# Designing an antibody Fv against an HPt domain-containing protein

The target is an HPt domain-containing protein from Candidatus Roizmanbacteria.

Target sequence: MTFDIKEYKQSYLDSARLLVNKMKKILLLGPSIEEIKTFHRLAHSLKSQALVMGFQYIGLTGRALEAIFKELLDKKGIIKIDAENIDIYKKALKSVENSLDKIEKNDEEADLTETIKELEEIAGVPVLSLLKLKV

Starting Fv, numbered sequentially along each chain: VH: QVQLVQSGAEVAKPGTSVKLSCKASGYTFTRGRIQWVKQRPGQGLEWIGTIRAYNGDAGYAQKFQGKATLTADKSSKTVYMHLSSLASEDSAVYYCARLKFTDDEDIIYWGQGTSVTVSS VL: DIVMTQSHLSMSTSLGDPVSITCKASQDVDAILAWYQQKPGQSPRRLIYSFPNRDIGVPDRFTGSGAGTDFTFTISSVQAEDLAVYYCQQYGYWPWTFGGGTKLEIK

Co-folded model of the target and the binder:
């Protein structure tokens, strides 16, 4: 089944904006273990919904955030988000918001390469290279 | 060009500890992670853990919690792995590795390995 | 942890013949899978990364293929220098996990 982006665009935008707003709220100082779990699930949803719609940059941004927060959960014990990194996550979510605005206006996502590269260094797993795996 | 040079072979008695090193060159030490991998004689590769050089943030496989401790010294561009309470099963070759991201590709660099022999 | 399974501990082949080594992941790894070659006394050498790309300097006879969670590493015409143990590895999710290895032997 092929999606017609125009038929699902507003529903996607509404859902994606809700996900991003919840994620931004969680990044307030000192999120709990439960809030980190929630952020991880929201990042997974951001990835999955974007990829279904063909928005690879937003999807890979979601993948990077998903990987980062999964590792935070798996470390057990002291869960700390480095203050420098929290600003990077906030900037990434702002970039996603701007991309959603571009989709609404122009039916086209923004290029988030620089956002993904910053997150990839924190995540420690390949993210940007997944753009090349289309053949 | 990244190079990872590891410390020399160790022979140790059971119940003691050793500290292995992995020195990075040709790269900004503070941006990346160093991985550690164990290989017992005739056996496969086991991931031990990872460390971010710039802040010392480390993560470990569950099997190595309490056995291995990773630290970093930014001034010497060196990562260390401390192995405690050595037993015969700790006899292995230990590798450090660095995964570097370049645009939309990745490059892996391996150290030469450090042999640890635990003998009575 | 994602379990990487190589069903064959060893495989025998003749010089010049093709050989295929398989690896199964316990869950989707987004094709972020590597194949390593290791000869006695040496560090692992990565041949395939972010499946199925060849690493720098790796000959064309080494290829990867697969679908879903099933991955295959193929040497199209085995050379004497290909005698080694081959490991698959996923590195798309923490922790890194490796297959148990498949030793390639020449008849």
């Amino acid at each position: 089944m092929t999606f017609d982006i125009k038929e699902y665009k507003q529903s996607y935008l509404d859902s994606a904006r809700l996900l991003v707003n919840k994620m931004k709220k969680i990044l307030l100082l000192g999120p709990s273990i439960e809030e980190i779990k929630t952020f991880h699930r929201l990042a997974h949803s951001l990835k999955s919904q974007a990829l279904v719609m063909g928005f690879q940059y937003i999807g890979l941004t979601g993948r990077a955030l998903e990987a980062i927060f999964k590792e935070l959960l798996d470390k057990k014990g002291i869960i700390k988000i480095d203050a420098e990194n929290i600003d990077i996550y906030k900037k990434a979510l702002k970039s996603v918001e701007n991309s959603l605005d571009k989709i609404e206006k122009n039916d086209e996502e923004a290029d988030l390469t620089e956002t993904i590269k910053e997150l990839e260094e924190i995540a420690g797993v390949p993210v940007l290279s997944l753009l090349k795996l289309k053949v | 060009q990244v190079q990872l040079v590891q410390s020399g072979a160790e022979v140790a008695k059971p119940g003691t500890s050793v500290k292995l090193s992995c020195k990075a060159s040709g790269y900004t030490f503070t941006r990346g992670r160093i991985q550690w991998v164990k290989q017992r004689p005739g056996q496969g590769l086991e991931w031990i853990g990872t460390i971010r050089a710039y802040n010392g943030d480390a993560g470990y496989a569950q099997k190595f919690q309490g056995k291995a401790t990773l630290t970093a010294d930014k001034s010497s561009k060196t990562v260390y792995m401390h192995l405690s309470s050595l037993a015969s099963e700790d006899s292995a070759v230990y590798y450090c590795a660095r995964l570097k991201f370049t645009d939309d590709e990745d490059i892996i660099y391996w150290g030469q390995g450090t042999s640890v022999t635990v003998s009575s | 942890d994602i379990v990487m399974t190589q069903s064959h501990l060893s495989m025998s082949t003749s010089l010049g013949d093709p050989v295929s080594i398989t690896c199964k992941a316990s869950q989707d790894v987004d094709a972020i899978l590597a194949w390593y070659q290791q000869k006695p006394g040496q560090s692992p050498r990565r041949l395939i990364y972010s499946f199925p790309n060849r690493d720098i300097g790796v000959p064309d006879r080494f290829t990867g293929s697969g679908a879903g969670t099933d991955f295959t590493f193929t040497i199209s015409s085995v050379q004497a220098e290909d005698l080694a143990v081959y490991y698959c590895q996923q590195y798309g999710y923490w922790p890194w996990t490796f297959g148990g290895g498949t030793k390639l032997e020449i008849k």

All structures and binding effects here, however plausible, are computed rather than measured.

## Heavy-chain R31->H

Heavy-chain R31, in CDR-H1, grazes target E121. With histidine there, predicted binding is reduced. The mutant has no reliably modelled pose, so the cause is unclear, and the starting design stays.

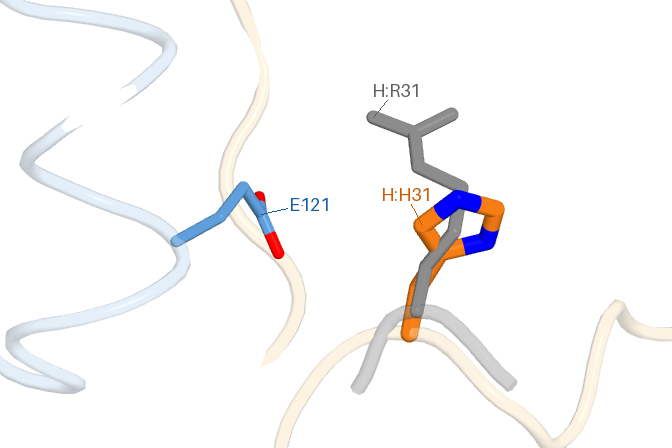
Heavy-chain R31->H beside target E121, with the old side chain gray, the new one orange and target residues blue. Only one of the repeated predictions is pictured each time, with dashes for its possible hydrogen bonds; some don't hold up in repeat predictions, and the text doesn't count them.

## Heavy-chain D104->F

In CDR-H3, D104 lies against target L128 and K132. This mutant comes out ahead in the prediction and becomes the best design so far. F104 rests on target L128 and L133, and heavy-chain Y54 gains a hydrogen bond to target N85. An aromatic ring probably suits these leucines better than a carboxylate does.

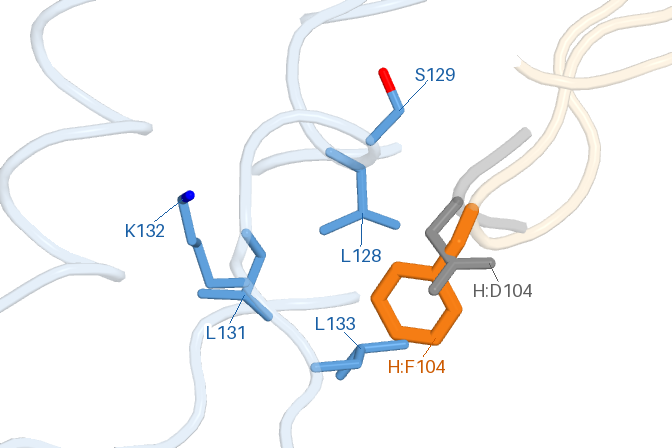
Heavy-chain D104->F with target L128, K132 and L133.

## Heavy-chain T50->W, L99->H and F104->L

T50 in CDR-H2 brushes target E71, L99 in CDR-H3 brushes target G124, and F104 covers target L128 and L133. The modelled interface deteriorates sharply, and the substitutions are dropped. W50 hydrogen-bonds to E71, but H99 and L104 make no lasting contact, and heavy-chain Y54 and N55 lose hydrogen bonds to target N85 and D82. Uncovering the leucines may contribute, though no substitution is isolated.

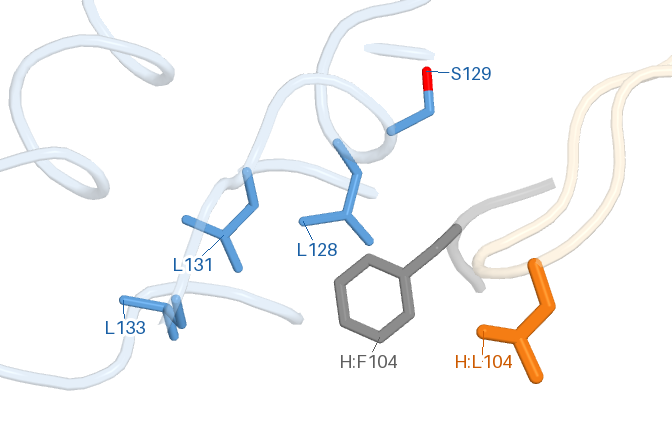
Heavy-chain F104->L with target L128, L131 and L133.

## Heavy-chain T50->S and R98->F, light-chain S50->T

Heavy-chain T50 and R98 (CDR-H3) lightly touch target E71 and E121 respectively, while light-chain S50 (CDR-L2) skims target S129. Predicted binding is essentially unchanged, so none is kept. The new heavy-chain residues have no stable contacts, and the light-chain threonine only skims target P126, S129 and L133. Little seems to be at stake in such marginal contacts.

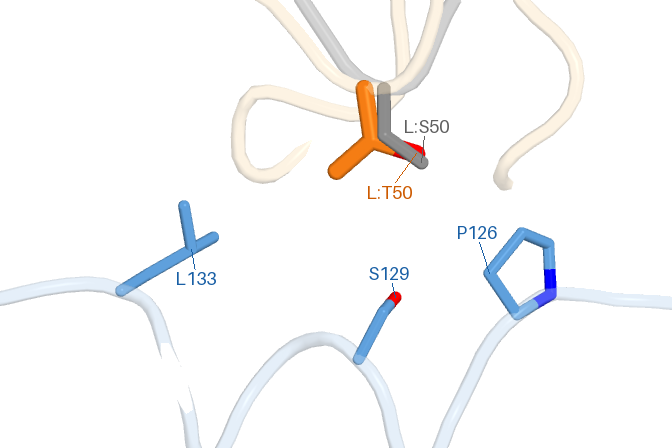
Light-chain S50->T near target P126, S129 and L133.

## Heavy-chain D106->E

D106, in CDR-H3, just reaches target P126. Computed binding goes down steeply, and aspartate stays. The longer E106 meets P126 and hydrogen-bonds to target S129, while heavy-chain Y54 and N55 lose their bonds to target N85 and D82. The local gain may come at a cost elsewhere, but the contacts do not clearly explain so large a drop.

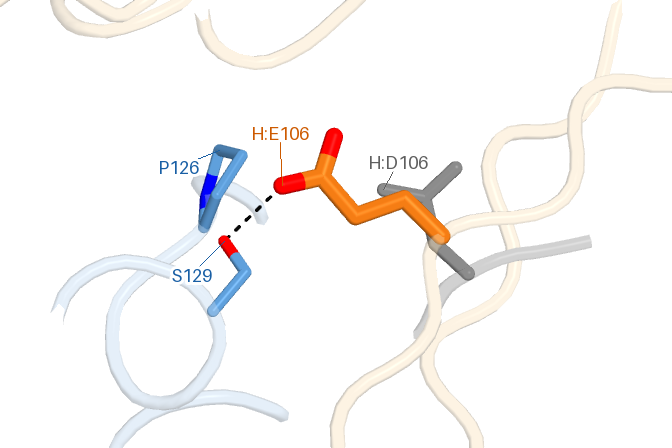
Heavy-chain D106->E with target P126 and S129.

## Light-chain D30->E

D30 in CDR-L1 forms a salt bridge with target R63. The mutant ranks about the same and is not adopted. E30 keeps the bridge, suggesting that either acid can serve here.

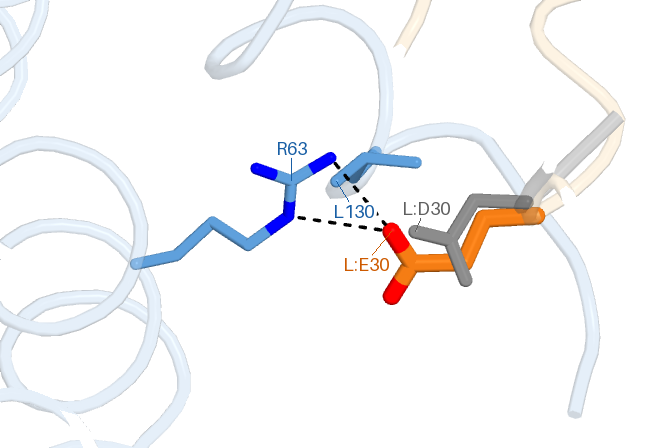
Light-chain D30->E with target R63 and L130.

## Heavy-chain R31->F

In the best design so far, heavy-chain R31 leans on target I88. Phenylalanine comes out far behind in the prediction and is discarded. F31 only grazes target E121, and the bond from heavy-chain Y54 to target N85 disappears. Both rings tried here fare worse than arginine, perhaps because a flexible, positive side chain better suits the nearby acidic surface.

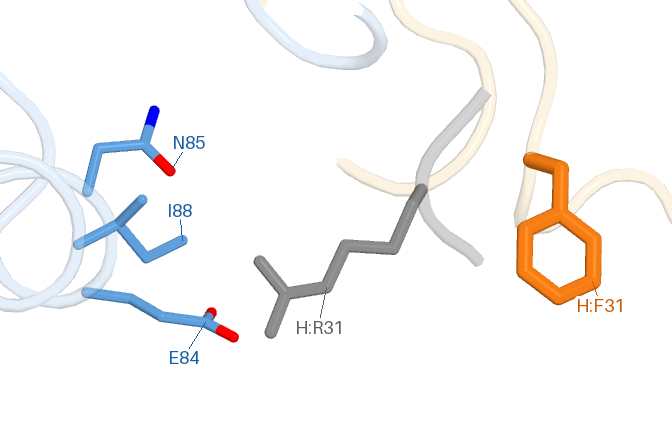
Heavy-chain R31->F near target E84, N85 and I88.

## Heavy-chain Y27->Q

Y27, in CDR-H1, makes glancing contact with target E121. Computed binding holds level, and tyrosine is retained. Q27 has no persistent contact, so this position probably adds little to the interface.

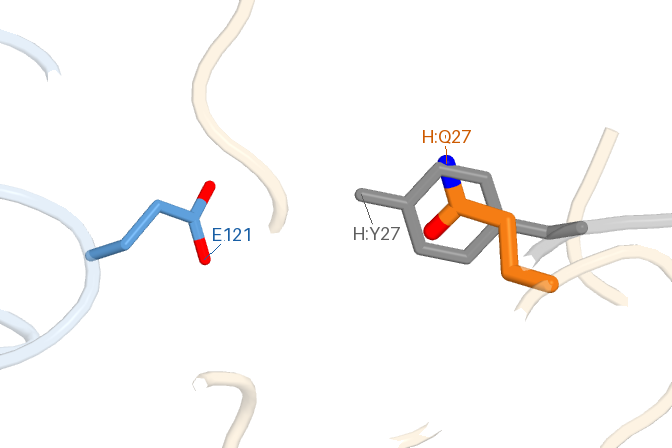
Heavy-chain Y27->Q near target E121.

## Light-chain Y93->W

Y93 in CDR-L3 only brushes target R63 and V125. Predicted binding is improved, making this the best design so far. The pose shifts, and W93 lies along target R63, E66, A67 and K70, while light-chain W94 gains contact with target E71. The larger ring likely covers the alanine and the aliphatic stems of its charged neighbours on this helix. Heavy-chain Y54 loses its bond to target N85, which therefore seems dispensable.

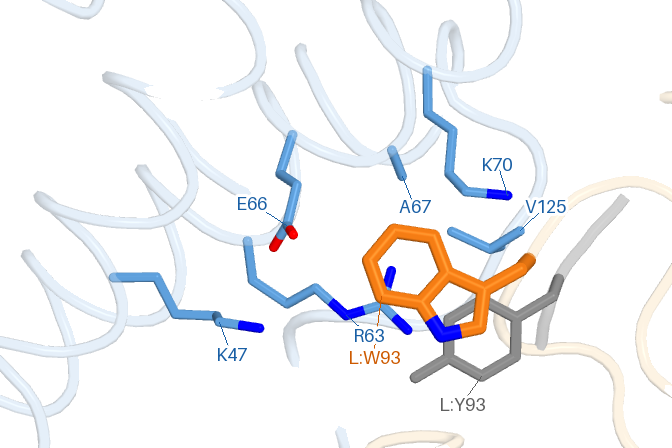
Light-chain Y93->W with target R63, E66, A67 and K70.

## Heavy-chain D57->Y and E105->D, light-chain S50->N

Heavy-chain D57 (CDR-H2) skims target I78, heavy-chain E105 (CDR-H3) skims target S129, and light-chain S50 sits loosely by target P126, S129 and L130. The mutant ranks neither better nor worse and is set aside. Y57 rests against target K80, N50 hydrogen-bonds to S129, and D105 still only skims it. These gains may be too exposed to matter, or may be offset.

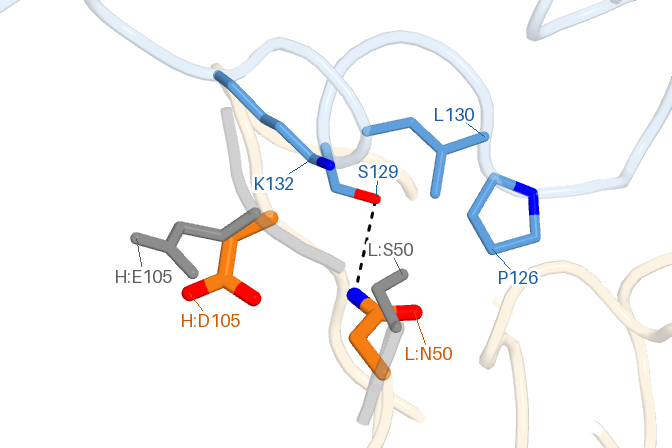
Light-chain S50->N and heavy-chain E105->D near target P126, S129, L130 and K132.

## Heavy-chain D106->E, light-chain Y49->R and P52->A

Heavy-chain D106 lightly touches target P126 and S129. Light-chain Y49 (framework) and P52 (CDR-L2) have no regular target contact. The modelled interface improves, and all three substitutions enter the best design so far.

E106 presses on P126, A52 grazes target K134, and R49 still makes no lasting contact. Light-chain F51 now meets target L133, heavy-chain F104 reaches target K132, and heavy-chain D57 forms a salt bridge with target K80, although light-chain W93 leaves target R63. D106->E did badly alone in an earlier background, so its effect appears to depend on context. The light-chain changes may reposition nearby loops, but credit cannot be divided.

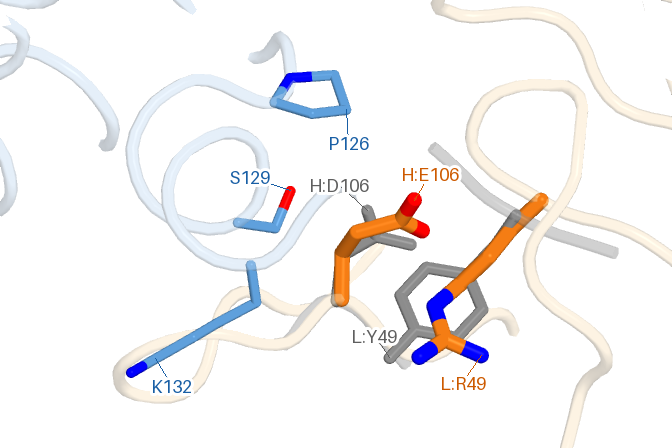
Heavy-chain D106->E and light-chain Y49->R near target P126, S129 and K132.

## Light-chain Y91->K

Y91, in CDR-L3, sits against target P126. The lysine mutant ranks far worse and is rejected. K91 merely brushes target V125 and P126. Heavy-chain R33, T50 and R52 all lose target I78, and R52 ends up near the like-charged target K75. A ring against proline probably helps seat the Fv in a way a flexible chain cannot.

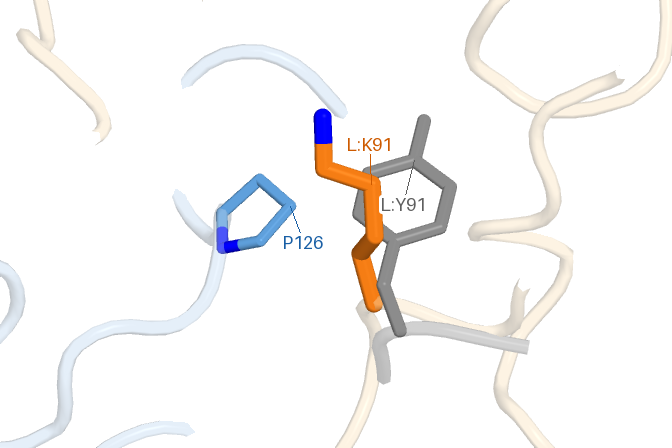
Light-chain Y91->K beside target P126.

## Heavy-chain G59->E

G59 in CDR-H2 lies at the edge of target K76 and I78. Computed binding goes down, so glycine remains. E59 contacts target K75 but also presses against the like-charged target E71. Heavy-chain D57 gains a salt bridge to K75, while heavy-chain R33, T50 and R52 lose I78. The added side chain may crowd this target loop, with repulsion adding to the cost.

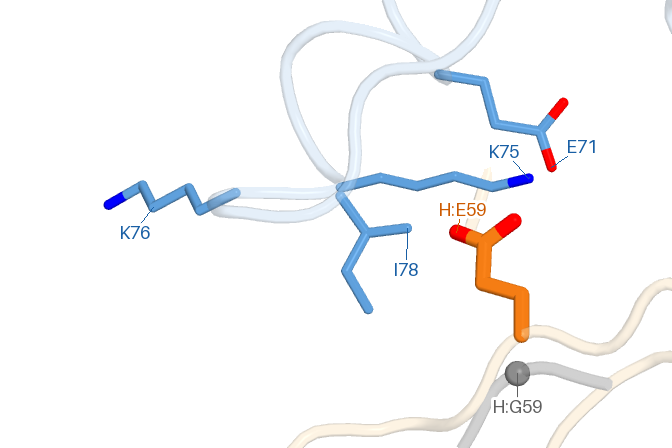
Heavy-chain G59->E with target E71, K75, K76 and I78.

## Heavy-chain D103->V, light-chain D30->E and Y91->L

Heavy-chain D103 (CDR-H3) forms a salt bridge with target K117. Light-chain D30 bridges target K47 and R63, close to the like-charged E66, and Y91 rests on target P126. This mutant comes out behind in the prediction and is not kept. V103 gives up the bridge, E30 keeps only the one to K47, L91 scarcely reaches P126, and heavy-chain F104 loses target L128. Since D30->E was neutral earlier and Y91->K costly, losing the ring is a plausible but unproven cause.

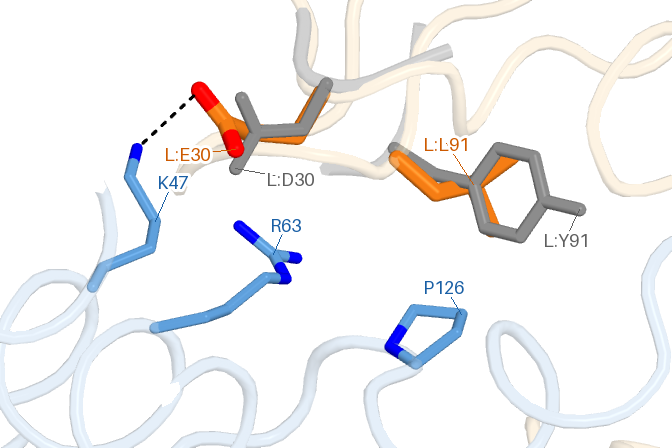
Light-chain D30->E and Y91->L with target K47, R63 and P126.

## Heavy-chain D103->G

This substitution removes the side chain paired with target K117. Predicted binding is about the same, and aspartate stays. G103 only grazes target K117 and L128, so the salt bridge seems to contribute little, as is common for exposed ion pairs.

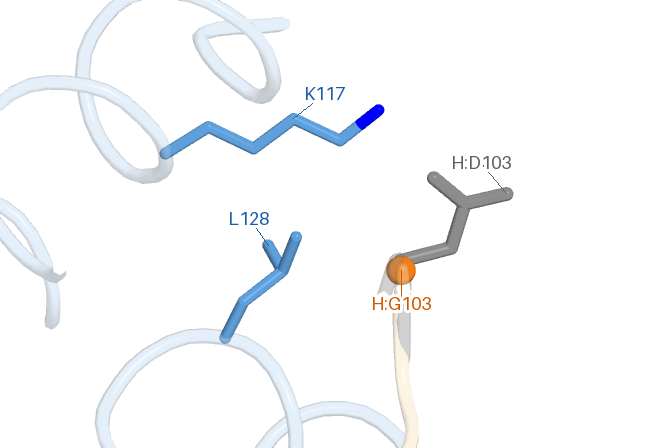
Heavy-chain D103->G near target K117 and L128.

## Heavy-chain R33->H and G59->R, light-chain D30->N

Heavy-chain R33, in CDR-H1, bridges target E71, contacts I78 and G124, and hydrogen-bonds to the backbone of I122 and A123. Heavy-chain G59 borders target K76 and I78, and light-chain D30 pairs with target K47 and R63. Predicted binding is greatly reduced, and the mutant is dropped.

H33 keeps only faint contacts, and N30 forms no salt bridge. R59 pairs with target D74 and heavy-chain R52 takes over E71, but the I78 contacts vanish, as does the bridge from heavy-chain D57 to target K80. Losing the R33 network probably matters, though any of the substitutions could contribute.

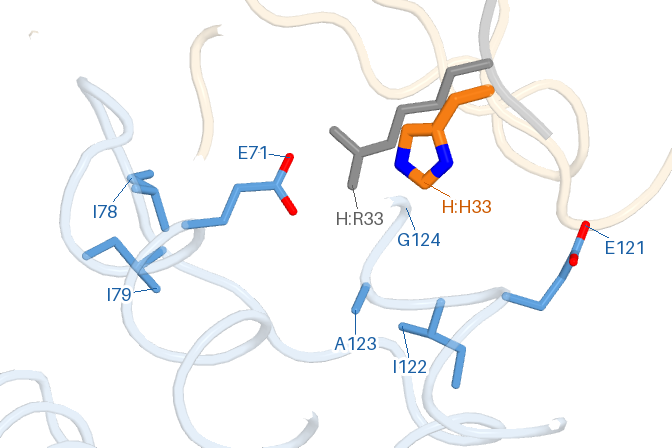
Heavy-chain R33->H with target E71, I78, I122, A123 and G124.

## The final design and what the target wants

The best design overall carries heavy-chain D104->F and D106->E with light-chain Y49->R, P52->A and Y93->W. It ranks far better than the start, with a confidently predicted interface.

Final sequence: VH: QVQLVQSGAEVAKPGTSVKLSCKASGYTFTRGRIQWVKQRPGQGLEWIGTIRAYNGDAGYAQKFQGKATLTADKSSKTVYMHLSSLASEDSAVYYCARLKFTDFEEIIYWGQGTSVTVSS VL: DIVMTQSHLSMSTSLGDPVSITCKASQDVDAILAWYQQKPGQSPRRLIRSFANRDIGVPDRFTGSGAGTDFTFTISSVQAEDLAVYYCQQYGWWPWTFGGGTKLEIK

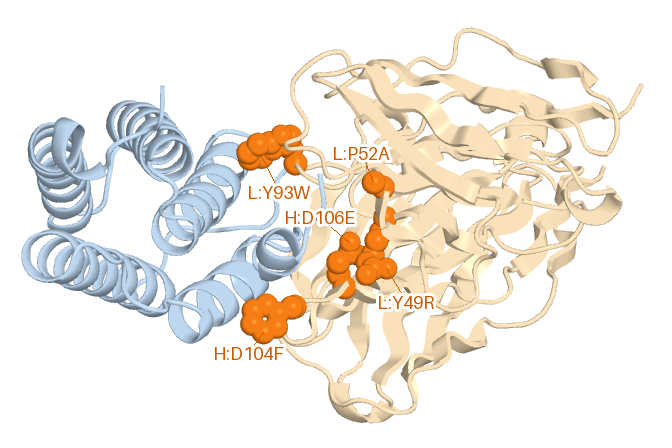
The final complex, with the target pale blue, the binder pale orange and side chains that differ from the start as orange spheres.

The predictions favor aromatic side chains on the target's nonpolar surfaces: heavy-chain F104 on target L128, L131 and K132, light-chain W93 on target E66, A67 and K70, and light-chain Y91 on target P126. Heavy-chain F101 and light-chain I32 also surround that proline, and light-chain W94 covers target E71 and the loop after it, though these were never varied.

The favored models use heavy-chain R33 and R52 to bond with the target backbone from E121 to A123 and to hold target I78, with R33 also bridging target E71. An acid at light-chain 30 complements target K47 and R63, whereas the salt bridge from heavy-chain D103 looks optional.

The predictions argue against rings in place of heavy-chain R31, against removing the ring at light-chain 91, and against long side chains at heavy-chain 59, where both replacements coincide with losing target I78. They support heavy-chain E106 only in the combination tested.